Side-chain preferences of a minibinder against NusB

The starting design is a helical minibinder of 63 residues, set against the transcription antitermination protein NusB from Hyphomicrobiales. Structures and binding outcomes alike are a model's estimates, not measurements.

Target sequence: MTTPRRPPVARSAARLGAVQALYQMDVASSDVGETMAQFSSRAQGDNFENGDCGEADYKHLRLVAEGAVREQALLDPALDAILDKEWPLHRLDVTVRSILRAAAFEIYFMDKVPSRVALSEYVDVADAFFDGGDEPRFINGVLNTLARNRRPEEFTA

Starting design: MNPYKRIMLQFIERIVEEAEENGENPEKEVKLWLAMLSEKTRRKILKKLEETGDYSEALKVVR

Here is the predicted structure of the unmutated complex.
Amino acid sequence: MTTPRRPPVARSAARLGAVQALYQMDVASSDVGETMAQFSSRAQGDNFENGDCGEADYKHLRLVAEGAVREQALLDPALDAILDKEWPLHRLDVTVRSILRAAAFEIYFMDKVPSRVALSEYVDVADAFFDGGDEPRFINGVLNTLARNRRPEEFTA
Amino acid sequence: MNPYKRIMLQFIERIVEEAEENGENPEKEVKLWLAMLSEKTRRKILKKLEETGDYSEALKVVR
């Protein structure tokens, strides 16, 4: 039996899975615990590559998805303060909103990850979903402002 | 290629494999993943799935 190792895809899978979980909970009103149980085997790669992804990858997925839900009362107003008044968070495309919420949680609460890293990864997630649309650039702008507001020390010259 | 497209395909493939193992229909859960895509891309995938009956072939339009 191979000792679990953390392949690069496992961290990306955690972020993608967290966005999908938030999407499902938004559109289907799914329970958080039930949604996380569905993702446990799929996010960790056990069914993909003989179990090379560890529980740490599911742990990251769970941390972001549950954290974004738990902190929504803080994160949503922070995002709304950046958005155009005519286009508040609740009027945005659900996929866009889900990406913003997951990324906002990482930027606000996961200080071991530089905000530029989290921002870049979630813009890449958006790029995968929107196929050359304007959404990745929009998300990049919102997250850049959010990160500057939350972690100004990362943006000082 | 965007690695998130590959990871999305891998999630969907696992959903299909698990459904086959359990004698279940994967369509509902696969559609939840496809719903996040642009309407244009989602329609291409679903059309190809109807034509081929094969998730692997249908998902190639994402590449």

The binder lies against NusB mainly through its first two helices. On helix 1, Tyr4 rests among target Ser12, Leu16, Asp124 and Val125 and hydrogen-bonds to Glu121, while Phe11 meets target Ala13, Leu16, Arg42 and Ala43. On helix 2, Trp33 and Met36 cover the area around target Gln20. Binder Glu18 and Glu29 form salt bridges with target Arg42, as binder Lys5 does with target Asp131. Each step mutates the best design so far and is compared with it.

Step 1. In the p.Tyr4Phe, p.Ala35Gly and p.Leu37Gln variant, the predicted interaction with the target is weakened. Phe4 keeps its neighbours but lacks the hydroxyl that bonded to target Glu121. Gly35 gives up packing against target Tyr23, while Gln37 still touches target Phe129. Either loss could contribute, and the starting design stays.

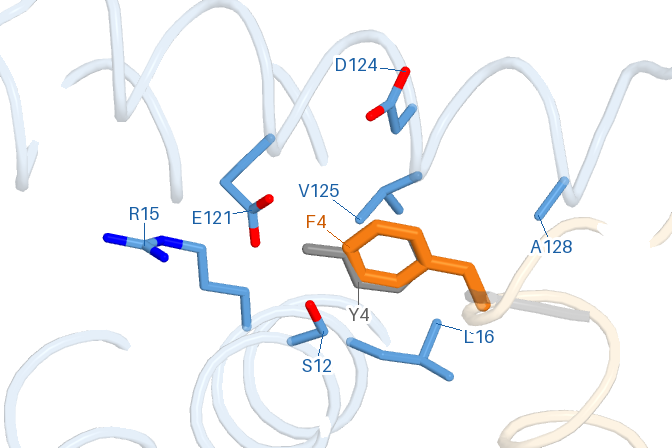
p.Tyr4Phe near target Ser12, Leu16 and Glu121, with the old side chain gray, the new one orange and target residues blue. Dashes in these pictures mark polar contacts in a single prediction; the text goes by what most predictions agree on, which may be fewer bonds.

Step 2. The binder bearing p.Pro3Lys and p.Ser56Val is expected to hold the target better. Pro3, early in helix 1, had no steady contact, whereas Lys3 hydrogen-bonds to target Ser12 and pairs with Glu121. Position 56 on helix 4 makes no steady contact either way, so the new charge pair is the likelier explanation. Both mutations are carried forward.

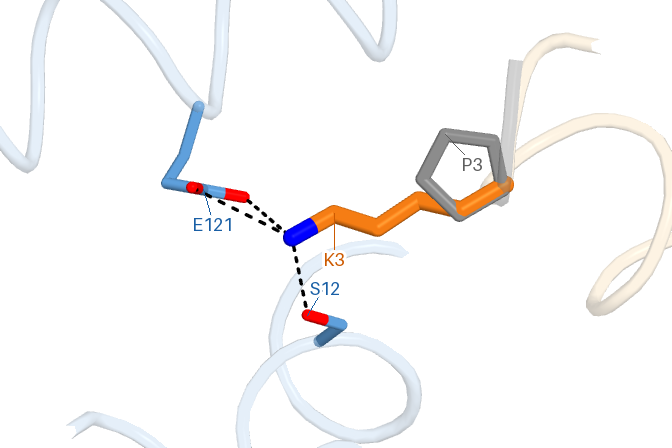
p.Pro3Lys with target Ser12 and Glu121.

Step 3. Per the model, p.Ile7Leu and p.Met8His probably enhance recognition greatly. On helix 1, Leu7 retains target Ser12 and Ala13 but leaves Leu16. His8 preserves the methionine's contact with target Phe129 and adds a hydrogen bond to Gln20. A ring that both packs and bonds plausibly suits this partly polar surface, though neither mutation is tested alone. Both are kept.

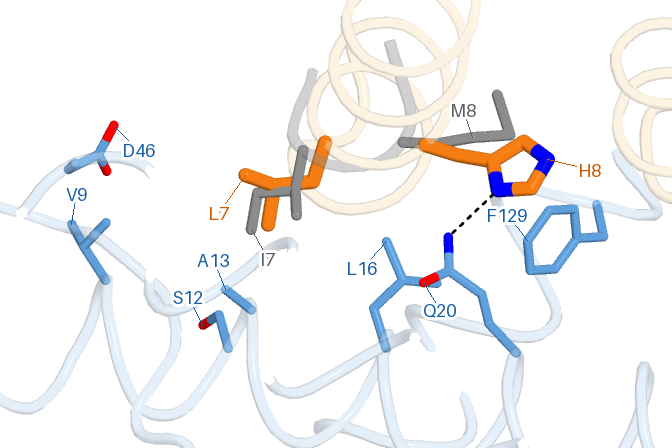
p.Ile7Leu and p.Met8His among target Ser12, Ala13, Leu16, Gln20 and Phe129.

Step 4. The p.Leu7Ser and p.Met36Lys variant is dropped, with far poorer predicted binding. The model cannot place it reliably, so its contacts are unknown. Leu7 lay against target Ser12 and Ala13, and Met36 against target Tyr23 and Phe129. A small polar group and a charge presumably replace this nonpolar packing poorly.

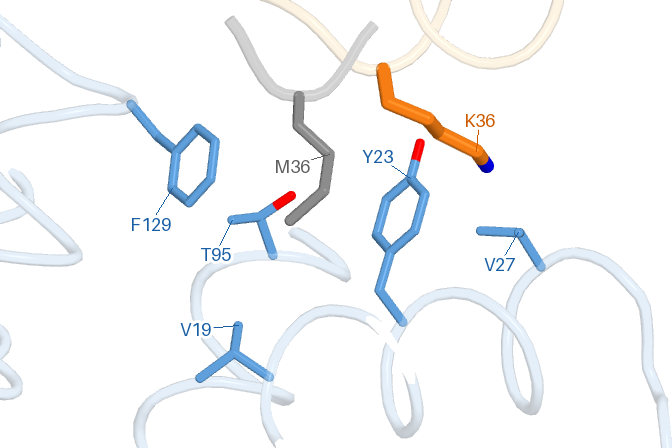
p.Met36Lys laid onto the earlier design's pose, near target Tyr23 and Phe129.

Step 5. With p.Lys5Ile and p.Ser38Met in place, predicted binding falls sharply. Ile5 still touches target Ala128 but cannot pair with Asp131. In the loop after helix 2, Ser38 had a backbone hydrogen bond with target Phe129 and another bond to Asp131, whereas Met38 merely lies against that stretch. Trading these polar links for bulk may be the cost, and the pair is discarded.

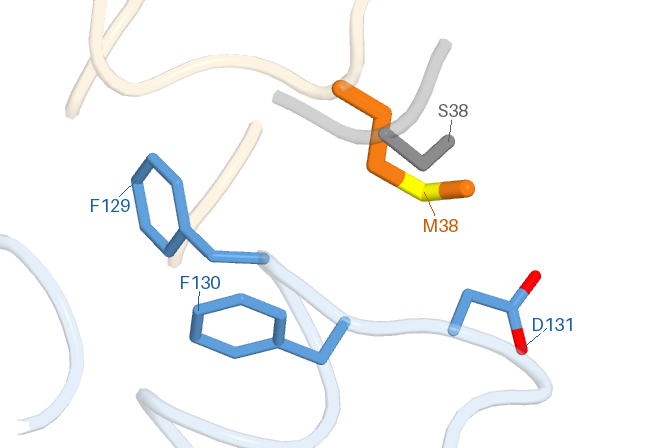
p.Ser38Met beside target Phe129, Phe130 and Asp131.

Step 6. In the p.Tyr4Asn and p.Glu29Gln variant, the modelled interaction is greatly weakened, and no dependable arrangement emerges. Asparagine is probably too short to fill the tyrosine's site and reach target Glu121, while glutamine lacks the charge that paired with target Arg42. Neither is retained.

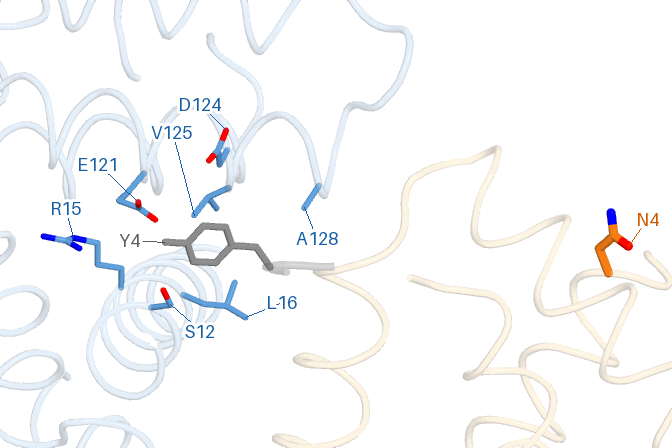
p.Tyr4Asn superimposed on the earlier pose, near target Leu16, Glu121 and Val125.

Step 7. The binder bearing p.Asn2His, p.Phe11Tyr and p.Ala35Ile is predicted to bind far worse and is set aside. His2 keeps the bond to the backbone of target Asp124, and Ile35 presses more closely on target Tyr23. Tyr11 leaves target Gln20 and Phe39 and bonds to the backbone of target Ala13. That shift may be unfavorable, but the contacts do not clearly explain the decline.

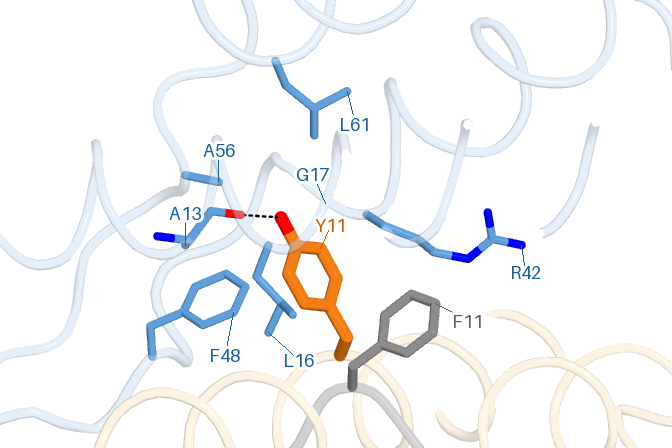
p.Phe11Tyr among target Ala13, Leu16, Gly17, Arg42 and Phe48.

Step 8. Per the model, p.Leu7Met, p.Phe11Val and p.Ile15Trp probably impair recognition severely. Met7 extends to target Val9 and Leu16, but the small Val11 loses target Gln20 and Phe39, and Trp15 moves from target Arg42 to Gln38. Binder Glu18 also loses its salt bridge with target Arg42. Helix 1 appears less well seated, and none of the mutations is kept.

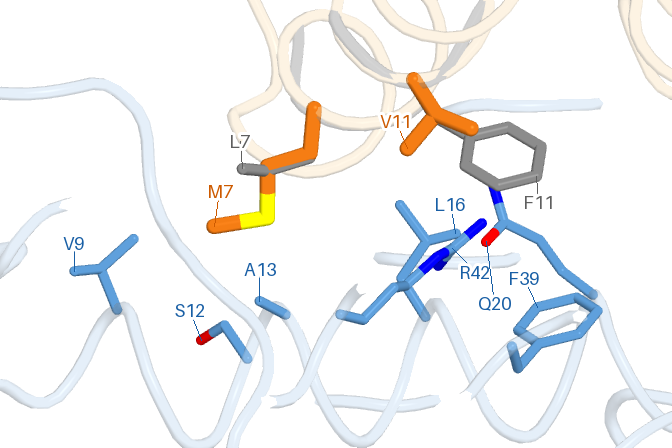
p.Leu7Met and p.Phe11Val near target Ala13, Leu16, Phe39 and Arg42.

Step 9. The p.Lys5Phe and p.Arg14Lys variant brings neither gain nor loss in predicted binding and is not adopted. Phe5 forfeits the salt bridge to target Asp131. Lys14, replacing an arginine without steady contacts, pairs with target Asp46 and bonds to the backbone of Arg42. The changes may cancel, or each may matter little.

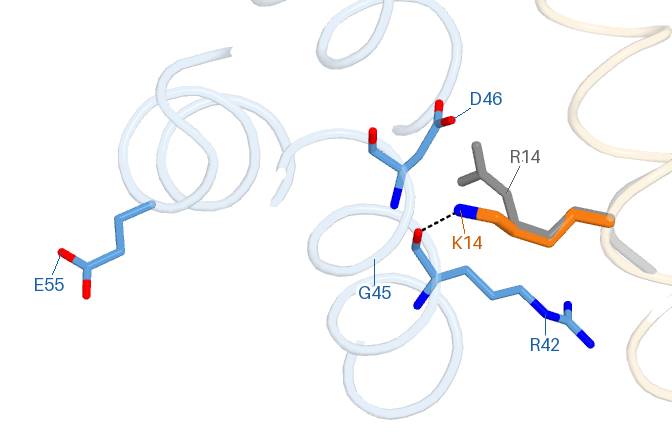
p.Arg14Lys near target Arg42, Gly45 and Asp46.

Step 10. With p.Tyr4Arg and p.Phe11Ile in place, computed binding drops steeply, and the binder's position becomes uncertain. Both aromatic rings are gone from the binding face of helix 1. Arginine could in principle pair with target Glu121, but probably fits poorly against Leu16 and Val125. The variant is rejected.

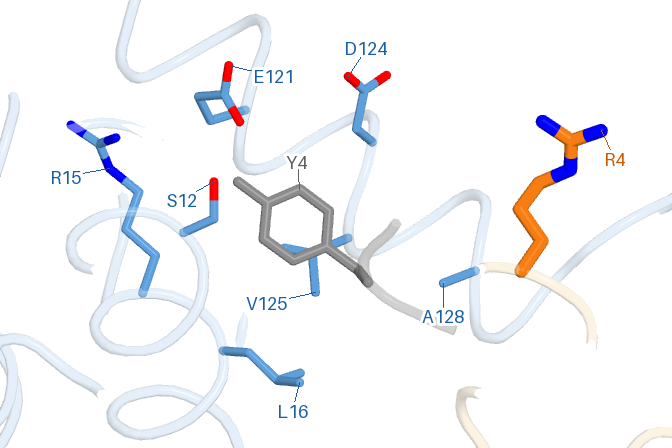
p.Tyr4Arg overlaid on the earlier pose, near target Leu16, Glu121 and Asp124.

Step 11. In the p.Tyr4Met and p.Phe11Leu variant, the predicted interaction is again much weaker, with no trustworthy placement. Both replacements are hydrophobic, which suggests that nonpolar character alone is not enough at one or both sites. Ring shape or the tyrosine hydroxyl may be needed, and the original residues stay.

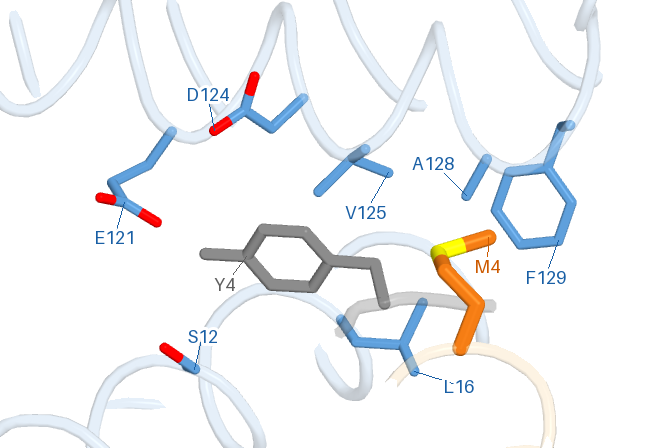
p.Tyr4Met placed on the earlier pose, near target Leu16, Glu121 and Val125.

Step 12. The binder bearing p.Glu13Ala, p.Glu17Arg and p.Trp33Met is expected to bind better. Neither helix 1 glutamate had a steady contact; now Ala13 and Arg17 both touch target Asp46, the arginine through a salt bridge. Met33 keeps target Gln20 but gives up the tryptophan's contacts with Tyr23, Gln24 and Phe39. Better charge matching beside the acidic target loop plausibly explains the gain, and all three are carried forward.

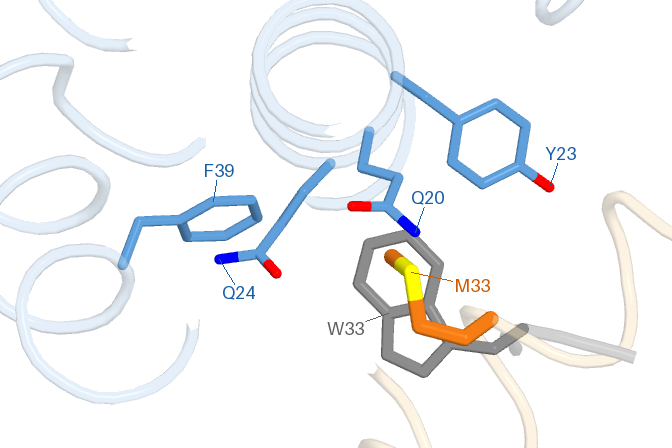
p.Trp33Met with target Gln20, Tyr23, Gln24 and Phe39.

Step 13. Per the model, p.Leu9Tyr and p.Ile15Val probably harm recognition substantially, so neither is kept. These helix 1 positions still touch target Phe48 and Arg42, respectively. However, binder Gln10 loses target Phe48, binder Phe11 loses target Phe39, and binder Ala13 loses target Asp46. The altered side-chain sizes may unsettle their neighbours.

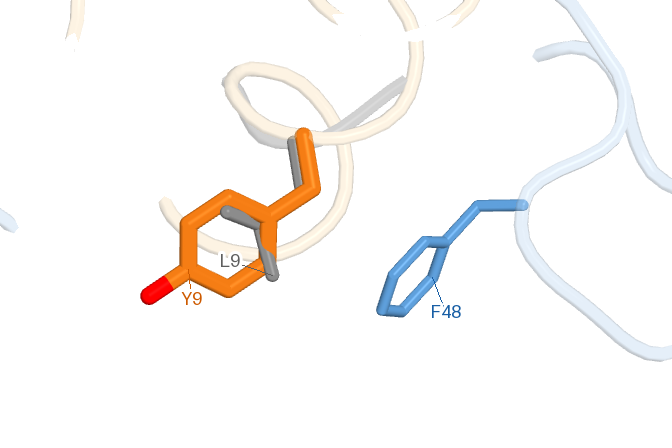
p.Leu9Tyr beside target Phe48.

Step 14. The p.Lys5Phe and p.Leu37Met variant comes out level in predicted binding and is not taken up. Phe5 only grazes target Ala128, and Met37 has little contact with target Phe129. The salt bridge from Lys5 to target Asp131 again seems dispensable, which in hindsight points toward p.Ser38Met in step 5, although isoleucine at position 5 is not cleared.

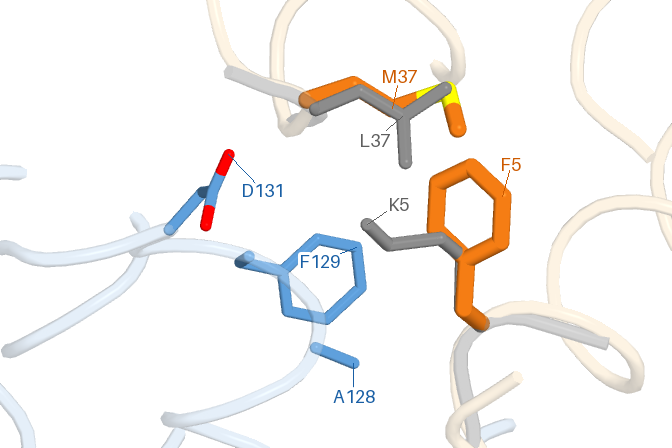
p.Lys5Phe and p.Leu37Met near target Ala128, Phe129 and Asp131.

Step 15. With p.Gln10Tyr, p.Leu59Arg and p.Lys60Arg in place, predicted binding falls heavily. Gln10 was hydrogen-bonded to the backbone of target Asp46 and Asp52, whereas Tyr10 touches only Phe48. On helix 4, both arginines lose the packing against target Phe48, and Arg60 also loses target Glu49. The grip on this loop apparently loosens, and the variant is discarded.

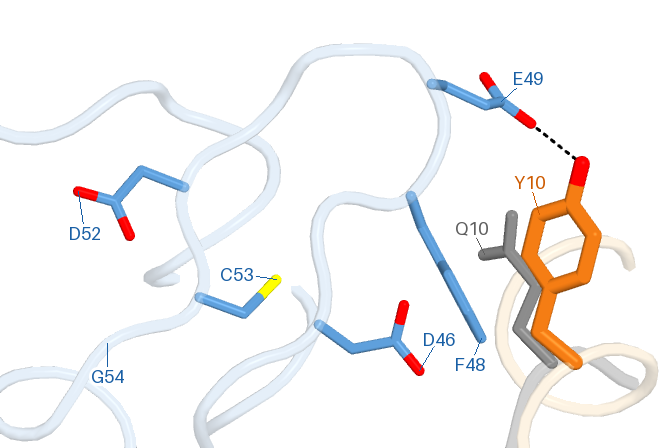
p.Gln10Tyr beside target Asp46, Phe48, Asp52 and Cys53.

Step 16. In the p.Glu18Asp and p.Leu37Met variant, the modelled interaction is preserved. The shorter Asp18 on helix 1 still bonds to target Ser41 but loses its links to Arg42, and Met37 lies against target Phe129 as leucine did. This salt bridge therefore seems expendable. The best design so far is unchanged.

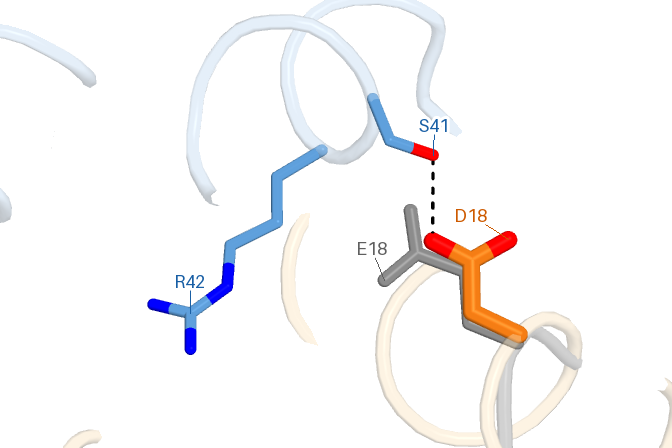
p.Glu18Asp with target Ser41 and Arg42.

Step 17. The binder bearing p.Ala35Gly and p.Leu49Phe is predicted to bind about as well as the best design so far, which stays. Position 35 only brushes target Tyr23 in either form, and position 49 on helix 3 has no steady contact. Binder Ser38 loses its backbone bond to target Phe129 without evident cost. The tolerated glycine suggests that the other mutations mattered more in step 1, although the surrounding sequence has since changed.

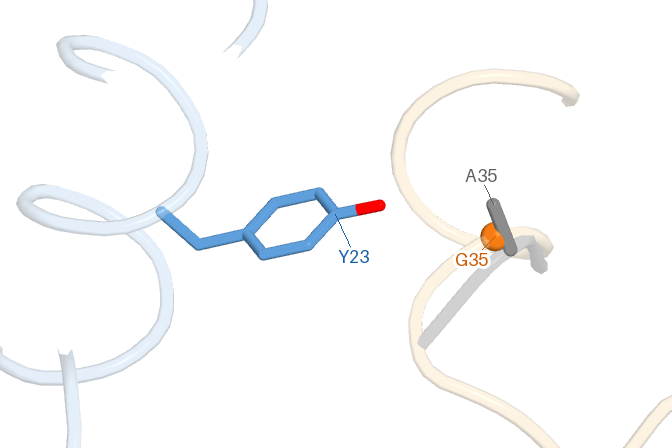
p.Ala35Gly beside target Tyr23.

Step 18. Per the model, p.Ile12Leu and p.Met36Pro probably impair recognition greatly. Position 12 has no steady target contact before or after. Pro36 keeps target Tyr23 and Phe129 but exchanges Gln20 for Thr95, while binder Gln10 and Phe11 lose some packing. Proline may distort the end of helix 2, and the pair is rejected.

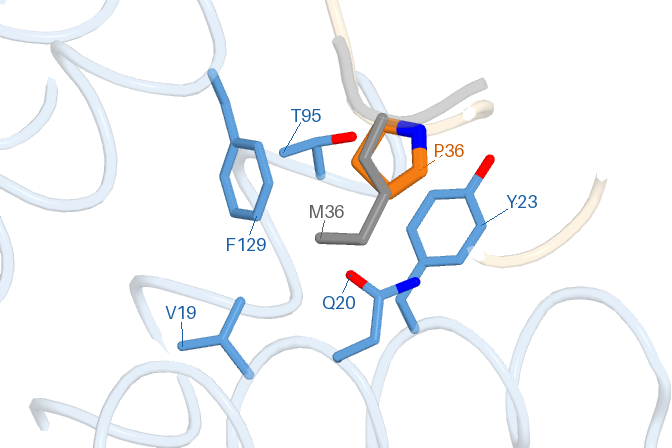
p.Met36Pro among target Gln20, Tyr23, Thr95 and Phe129.

The best design overall is that of step 12, combining p.Pro3Lys, p.Ile7Leu, p.Met8His, p.Glu13Ala, p.Glu17Arg, p.Trp33Met and p.Ser56Val. Its interface is modelled with confidence, and its predicted binding is far better than at the start.

Final design: MNKYKRLHLQFIARIVREAEENGENPEKEVKLMLAMLSEKTRRKILKKLEETGDYVEALKVVR

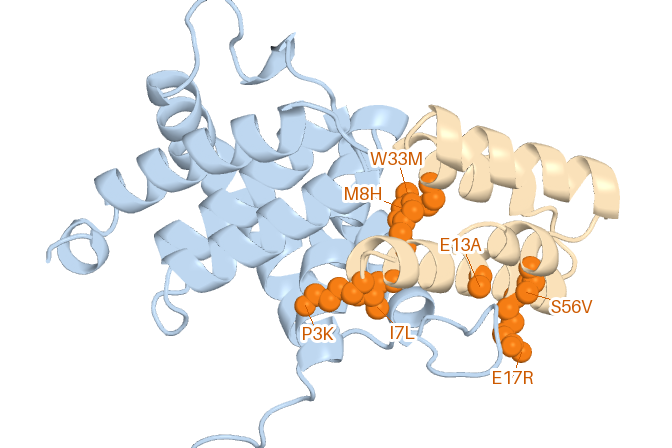
The whole final complex, with the target pale blue, the binder pale orange and side chains that differ from the start as orange spheres.

The predictions favor a binder that keeps Tyr4 by target Leu16 and Glu121, Phe11 by target Gln20 and Phe39, and a flexible nonpolar Met36 by target Tyr23 and Phe129. Every variant that replaces one of these fares worse, though always alongside other mutations. Leucine at position 7 and a hydrogen-bonding histidine at position 8 accompany the largest predicted gain.

Around this core, the model prefers positive residues at binder positions 3 and 17, facing target Glu121 and Asp46, and a small neutral residue at 13. It also favors a polar Gln10 with Leu9, Leu59 and Lys60 around target Phe48, Ile15 against target Arg42, and a small polar Ser38 beside target Asp131. Positions 5, 18, 35 and 37 appear more forgiving. The predictions argue against removing the helix 1 rings, putting charge or proline at position 36, and exchanging the hydrogen bonds of Gln10 or Ser38 for bulk.